The target is the response regulator MprA from Pirellulaceae.

Target sequence: MTPRLLISDDDQALRQSLAEAMERIGFEVILAADGQEAFEVLAVTPVHLALVDVHMPRLSGLQLIERLRESQLQLPCILMSAALDESIRHEAAAMRVFRIIGKPFRLAEIAKTVQLGLAEHYGWAG

Starting minibinder: MSEIVKAIQEVVKNPYDIKTWRRLRRRAREEGVSLEEVRRIMQEQGVPPFDANFIISHLAFMKQ

The predicted pose of the binder on its target:
Amino acid sequence: MTPRLLISDDDQALRQSLAEAMERIGFEVILAADGQEAFEVLAVTPVHLALVDVHMPRLSGLQLIERLRESQLQLPCILMSAALDESIRHEAAAMRVFRIIGKPFRLAEIAKTVQLGLAEHYGWAG
Amino acid sequence: MSEIVKAIQEVVKNPYDIKTWRRLRRRAREEGVSLEEVRRIMQEQGVPPFDANFIISHLAFMKQ
Repeated sequence: MTPRLLISDDDQALRQSLAEAMERIGFEVILAADGQEAFEVLAVTPVHLALVDVHMPRLSGLQLIERLRESQLQLPCILMSAALDESIRHEAAAMRVFRIIGKPFRLAEIAKTVQLGLAEHYGWAG
Repeated sequence: MSEIVKAIQEVVKNPYDIKTWRRLRRRAREEGVSLEEVRRIMQEQGVPPFDANFIISHLAFMKQ
């Protein structure tokens, strides 16, 4: 099967650029504009990995992942944040987030991290 | 055991429909089939390792 990613970020330009980069690699992408939309999408279709912005309206990225863990879904997640501090790192570790990436980032860095997550969690060979 | 094989094939055919996953989980529970045995059956059916790992990781999480 083709790896399918959820990309959840309220920045439309970044969300579109991420989608295009991941699709160019050969991944399928589902988009969400905020954490509540992301949660609703995940209720009806499985995905392999989620790219999630920490700061989103309605539900933050950390709140989204918390709800996923309460539903007992161990979806590998990559958090994206413009402001990384020890509090965010601590919460992410407690919820078994795969990686945290600081904004701004290069699209190649995200692509590499996604591929590492797919390899580590599912044995994706690329 | 043929019912569990059908449920596995249904997930492989429609992996993005959560209902196929729920049916597989329910069938495995009803028949007392372990997730290790589900993985072995998938290997025997020629399911690619990537697909099997994805299915097993989410079924293991969904067992309530």

All structures and binding effects here are computed estimates that experiments would have to confirm.

What do Y16D, P49T and F50V do to the starting design, our first reference?

Prediction: The modelled interaction gets weaker. In the binder's fourth helix, Phe50 rests against the target's Met1, Pro3, His48, Tyr122 and Trp124, while the smaller valine keeps only Tyr122. Loop residue Asp16 hydrogen-bonds to the target's Thr2 but sits near its like-charged Glu28, and Thr49 makes no lasting contact. The binder shifts, and lost packing and repulsion may both contribute.

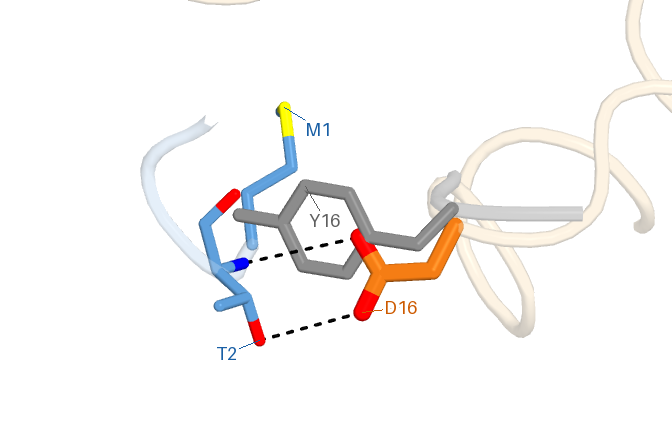
Y16D near the target's Met1 and Thr2, with the old binder overlaid on the new pose (old side chain gray, new orange, target blue). Throughout, dashed lines are the polar contacts of just the one model drawn; only those that persist from model to model count as bonds in the text.

How about Y16E, W21Y and F61N?

Prediction: This mutant scores above the start and becomes the reference. Glu16 gives up the tyrosine's hydrogen bonds to the target's Thr2 and Thr45. Tyr21, in the second helix, leans on the target's Pro46 as tryptophan did, and Asn61, in the fourth, meets its Gln72 and Leu73. These contacts do not explain the gain.

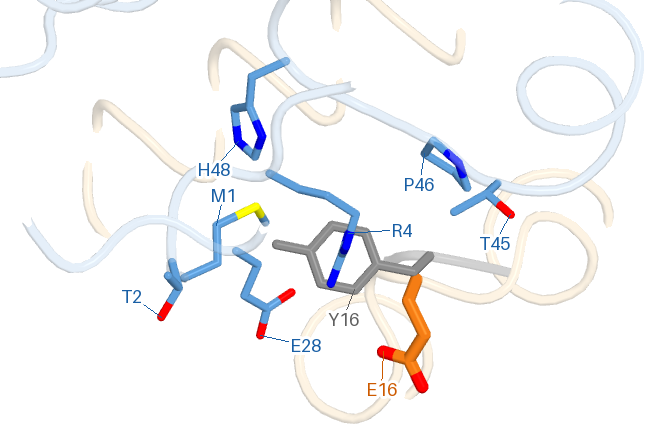
Y16E with the target's Thr2, Arg4, Glu28 and Thr45.

What follows from I18K and H58V?

Prediction: The pair is expected to enhance affinity and is carried forward. In the second helix, Lys18 keeps isoleucine's packing against the target's Val44 and Pro46, adding hydrogen bonds to the backbone of Leu42 and Val44. Lysine's greasy stem and polar tip may suit this helix end, though Val58, which loosens contact with Pro46, could also contribute.

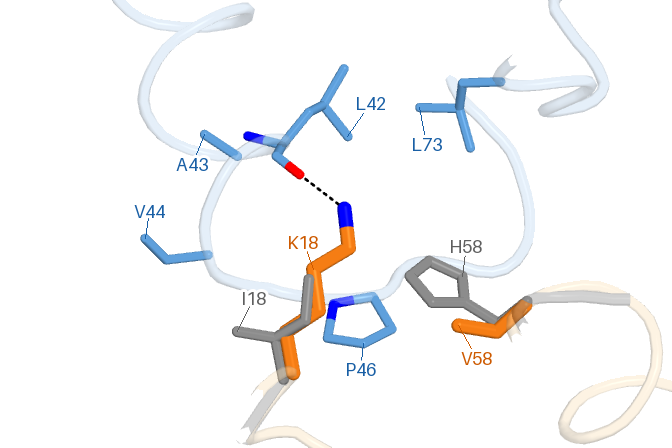
I18K and H58V with the target's Leu42, Val44, Pro46 and Leu73.

What happens with F54M and K63Q?

Prediction: The predicted effect is strongly negative. Phe54, in the binder's fourth helix, nestles among the target's Met1, Pro46, Val47, His48 and Tyr122. The mutant docks elsewhere, with Met54 against the target's Leu14, Lys103, Pro104 and Phe105, and Gln63 in the tail making no stable contact. A flexible chain may fill the original site less well than a ring.

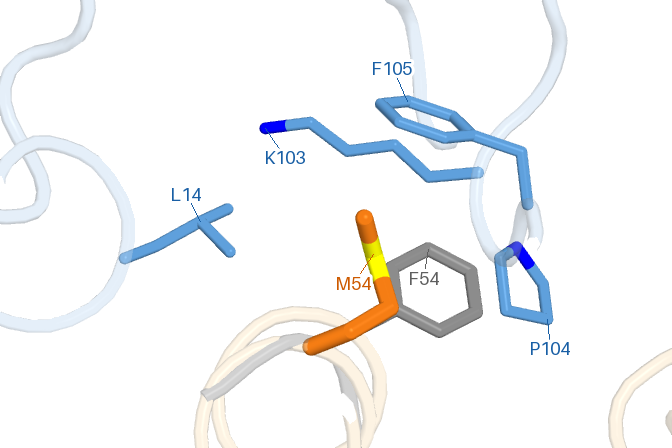
F54M with the target's Leu14, Lys103, Pro104 and Phe105, the old binder overlaid on the new pose.

How do P49F, F50Q and K63Y fare?

Prediction: They score below the reference. Gln50 retains only the target's Trp124, Phe49 reaches its Gly123, and Tyr63 just grazes its Gln72. A ring next door apparently cannot replace the one at position 50.

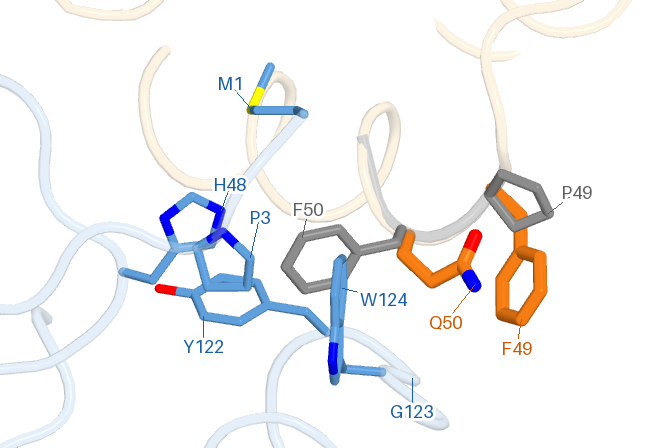
F50Q and P49F with the target's Pro3, His48, Gly123 and Trp124.

What about Q43E, S57H and Q64N?

Prediction: Modelled binding is about unchanged, so the reference stays. In the fourth helix, Ser57 only brushes the target's Tyr122, whereas histidine packs against it and Gln74 and hydrogen-bonds to the Gln74 backbone. The binder's Asn61 loses the target's Leu73, perhaps offsetting this. Positions 43 and 64 make no steady contact.

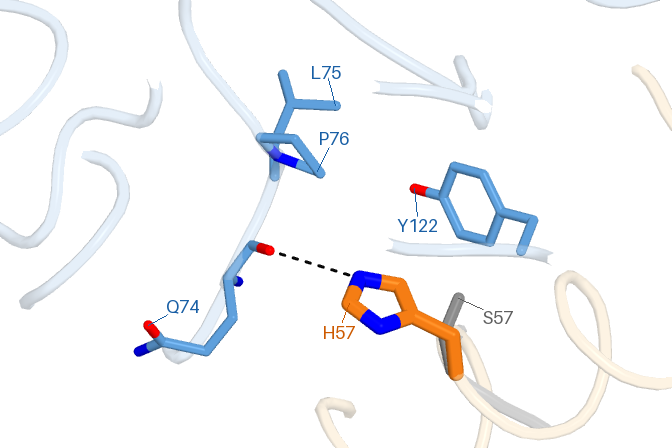
S57H with the target's Gln74 and Tyr122.

What is the effect of D17E and F54T?

Prediction: They are expected to reduce affinity sharply, and no reliable binding pose emerges. Loop residue Asp17 only skims the target's Val44 and Pro46, so the likelier cause is trading the well-packed Phe54 ring for small, polar threonine.

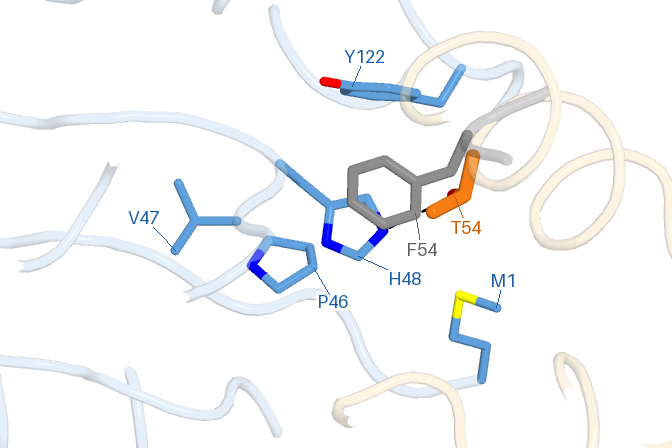
F54T with the target's Met1, Pro46, Val47, His48 and Tyr122.

Where do D17F, Y21V and F50V lead?

Prediction: The mutant scores far below the reference, with no trustworthy placement. It removes both the Tyr21 ring from the target's Pro46 and the Phe50 ring from the patch around its Trp124. Valine is probably too short to stand in, though Phe17 may share the blame.

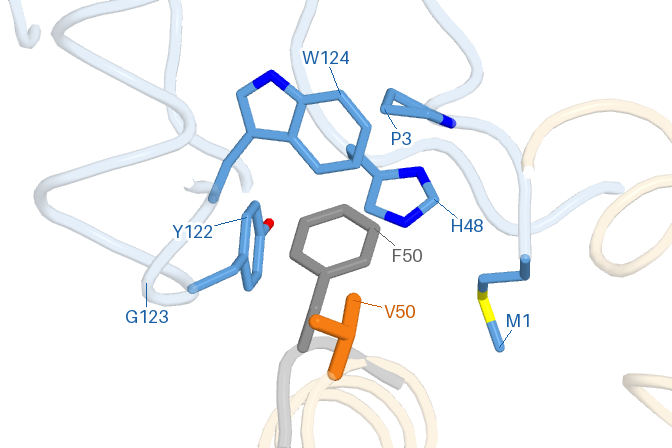
F50V overlaid on the reference pose, with the target's Pro3, His48, Tyr122 and Trp124.

How does the binder respond to E16K, F54L and K63R?

Prediction: The modelled interaction gets much weaker, despite a new salt bridge from Lys16 to the target's Glu28. Arg63 moves from the target's Gln72 to Ser71. Leu54 loses the target's Pro46 and Val47, while the binder's Phe50 slips off Met1 and His48, suggesting that position 54 needs shape as well as hydrophobicity.

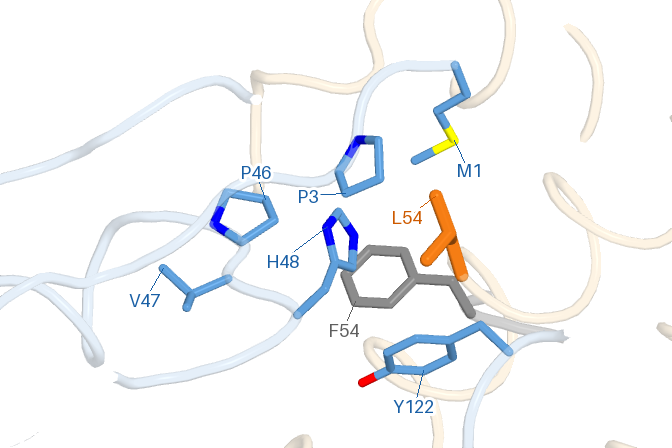
F54L with the target's Met1, Pro46, Val47, His48 and Tyr122.

What comes of K6R, P49Q and K63M?

Prediction: The predicted effect is neutral, and none is kept. Position 6, in the first helix, stays off the target, and Gln49 grazes its Tyr122 as proline did. Met63 drops the contact with the target's Gln72, which seems dispensable.

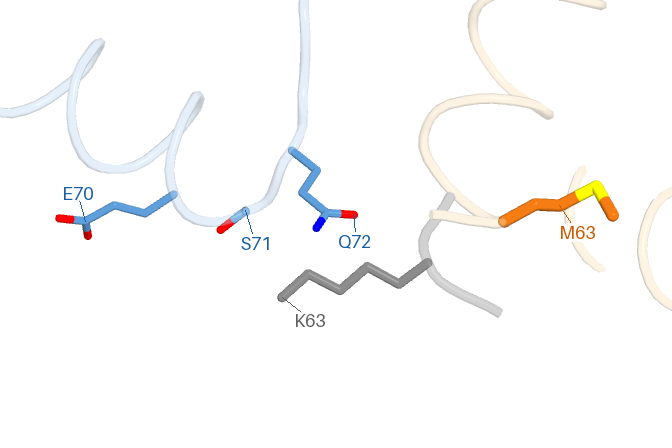
K63M with the target's Glu70, Ser71 and Gln72.

What do K18I and S57Q bring?

Prediction: The mutant scores level with the reference and is set aside. Ile18 loses the hydrogen bond to the target's Leu42 but keeps the packing and the backbone bond to Val44. Gln57 gains a hydrogen bond to the target's Gln74 backbone. The changes may cancel, or both may be minor.

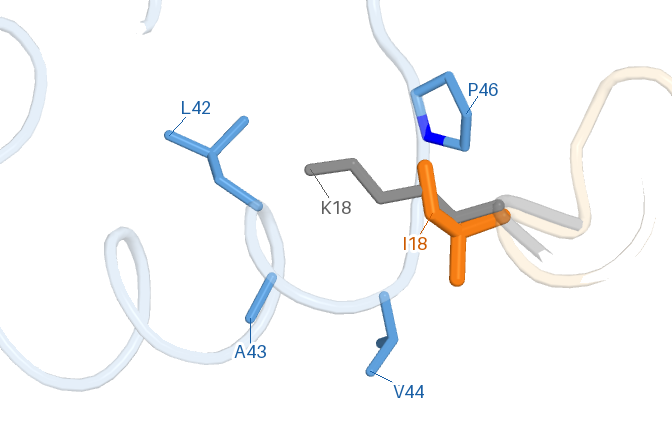
K18I with the target's Leu42, Val44 and Pro46.

And F50D, D51W and K63L?

Prediction: Expected affinity falls steeply, and the complex has no dependable pose. Asp50 offers a charge to a largely nonpolar patch, and Trp51 removes the aspartate that hydrogen-bonds to the target's Met1 backbone. Either seems a likelier cause than Leu63 in the tail.

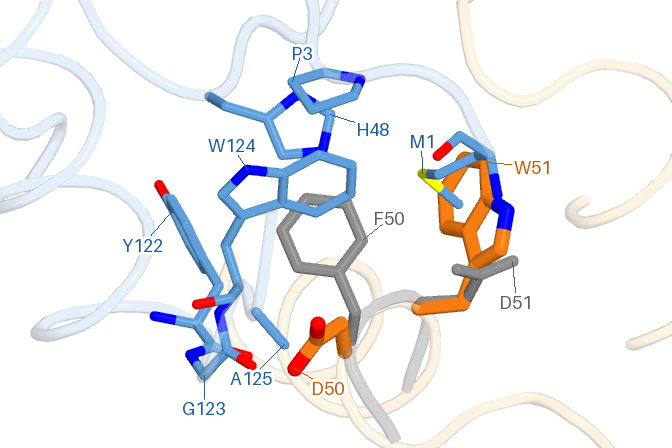
F50D and D51W overlaid on the reference pose, with the target's Met1, Pro3, His48 and Trp124.

How do E16D, F50W and I55W compare?

Prediction: The modelled interaction is far weaker. Asp16 forms a salt bridge with the target's Arg4, and Trp55, in the fourth helix, touches its Met1 as isoleucine did. Trp50, however, holds only the target's Trp124, so the larger ring may not fit where phenylalanine does.

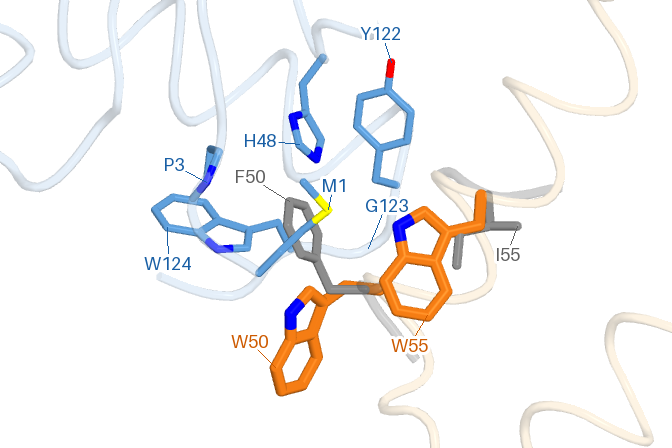
F50W and I55W with the target's Met1, His48, Tyr122 and Trp124.

What changes with T20P, V47I and S57H?

Prediction: The predicted effect is positive, making this the new reference. His57 again engages the target's Gln74 and Tyr122. The binder's Lys18 adds packing on the target's Ala43 and Thr45, while Phe50 leaves Met1. Pro20 in the second helix and Ile47 in a loop make no steady contact. Since S57H appeared earlier in a neutral mutant, they may help indirectly, by adjusting the binder's shape.

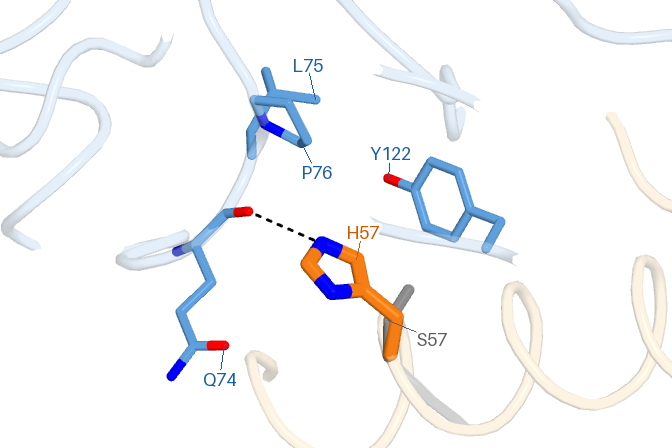
S57H with the target's Gln74, Leu75, Pro76 and Tyr122.

What results from K18L, R22A and F54K?

Prediction: The mutant scores far lower and finds no convincing pose. It removes the side chains of Lys18 and Arg22, which hydrogen-bond to the target's backbone at Leu42 and Ala43, and puts a charge in place of the Phe54 ring. Each could contribute.

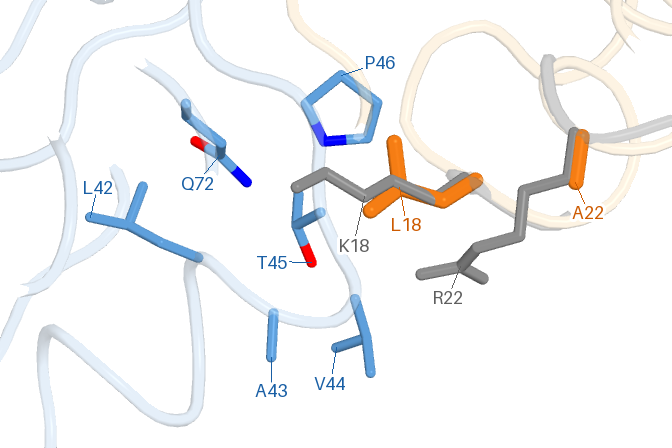
K18L and R22A overlaid on the reference pose, with the target's Leu42, Ala43 and Val44.

What do we see with K6R, N14H and E36D?

Prediction: Expected affinity hardly moves, and the reference stands. These positions, in the first helix, the following loop and the third helix, have no steady target contact before or after.

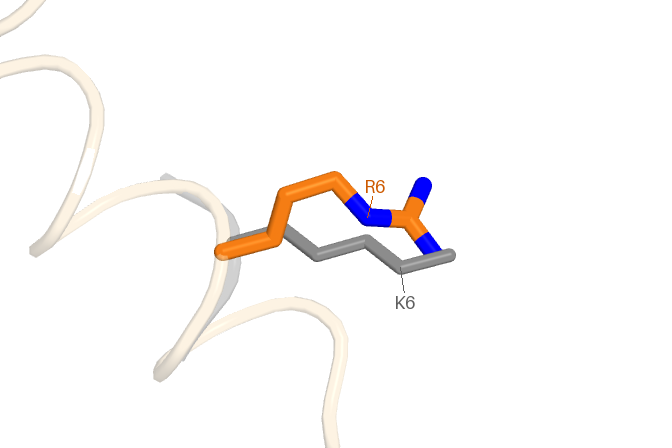
K6R, with no target residue close enough to be drawn.

How do K18I, F54K and N61S play out?

Prediction: The predicted effect is severely negative, leaving the pose uncertain. The reference's Asn61 hydrogen-bonds to the target's Gln74 backbone, which serine may be too short to reach. K18I was tolerated earlier alongside S57Q, so Lys54 is the main suspect, in line with every other replacement of Phe54.

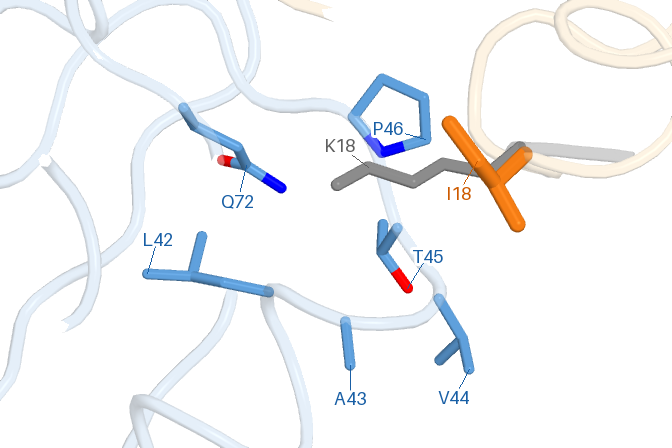
K18I overlaid on the reference pose, with the target's Leu42, Ala43, Val44 and Pro46.

The best design carries Y16E, I18K, T20P, W21Y, V47I, S57H, H58V and F61N. Its predicted binding is far stronger than the start's, with a confidently modelled interface.

Final sequence: MSEIVKAIQEVVKNPEDKKPYRRLRRRAREEGVSLEEVRRIMQEQGIPPFDANFIIHVLANMKQ

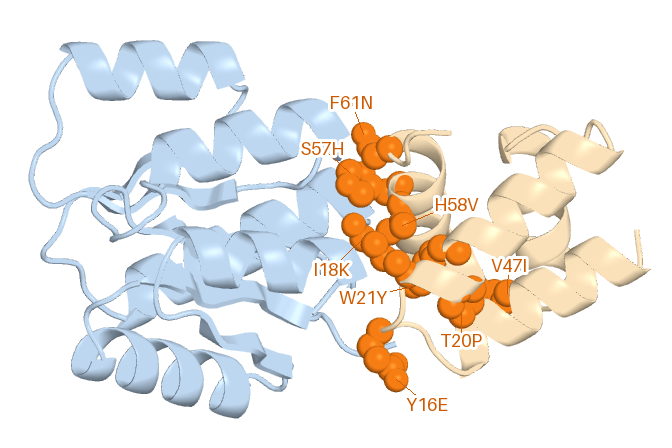
The final complex, target pale blue and binder pale orange, with side chains that differ from the start as orange spheres.

For this target, the predictions favor phenylalanine at binder positions 50 and 54, covering the target's Met1, Pro3, Pro46, Val47, His48, Tyr122 and Trp124. Every mutant replacing either ring is predicted to bind more weakly, although each carries other substitutions too.

Around that core, the favored design uses polar side chains to reach the target's backbone: Lys18 to Leu42, Arg22 to Ala43, Asp51 to Met1, Asn53 to Tyr122, and His57 and Asn61 to Gln74. The binder's Tyr21 adds a ring against the target's Pro46, while positions 6, 14, 36 and 63 appear tolerant. The predictions argue against smaller, polar or charged residues at 50 and 54, against tryptophan at 50, and against relying on a salt bridge from position 16 to make up for lost aromatic packing.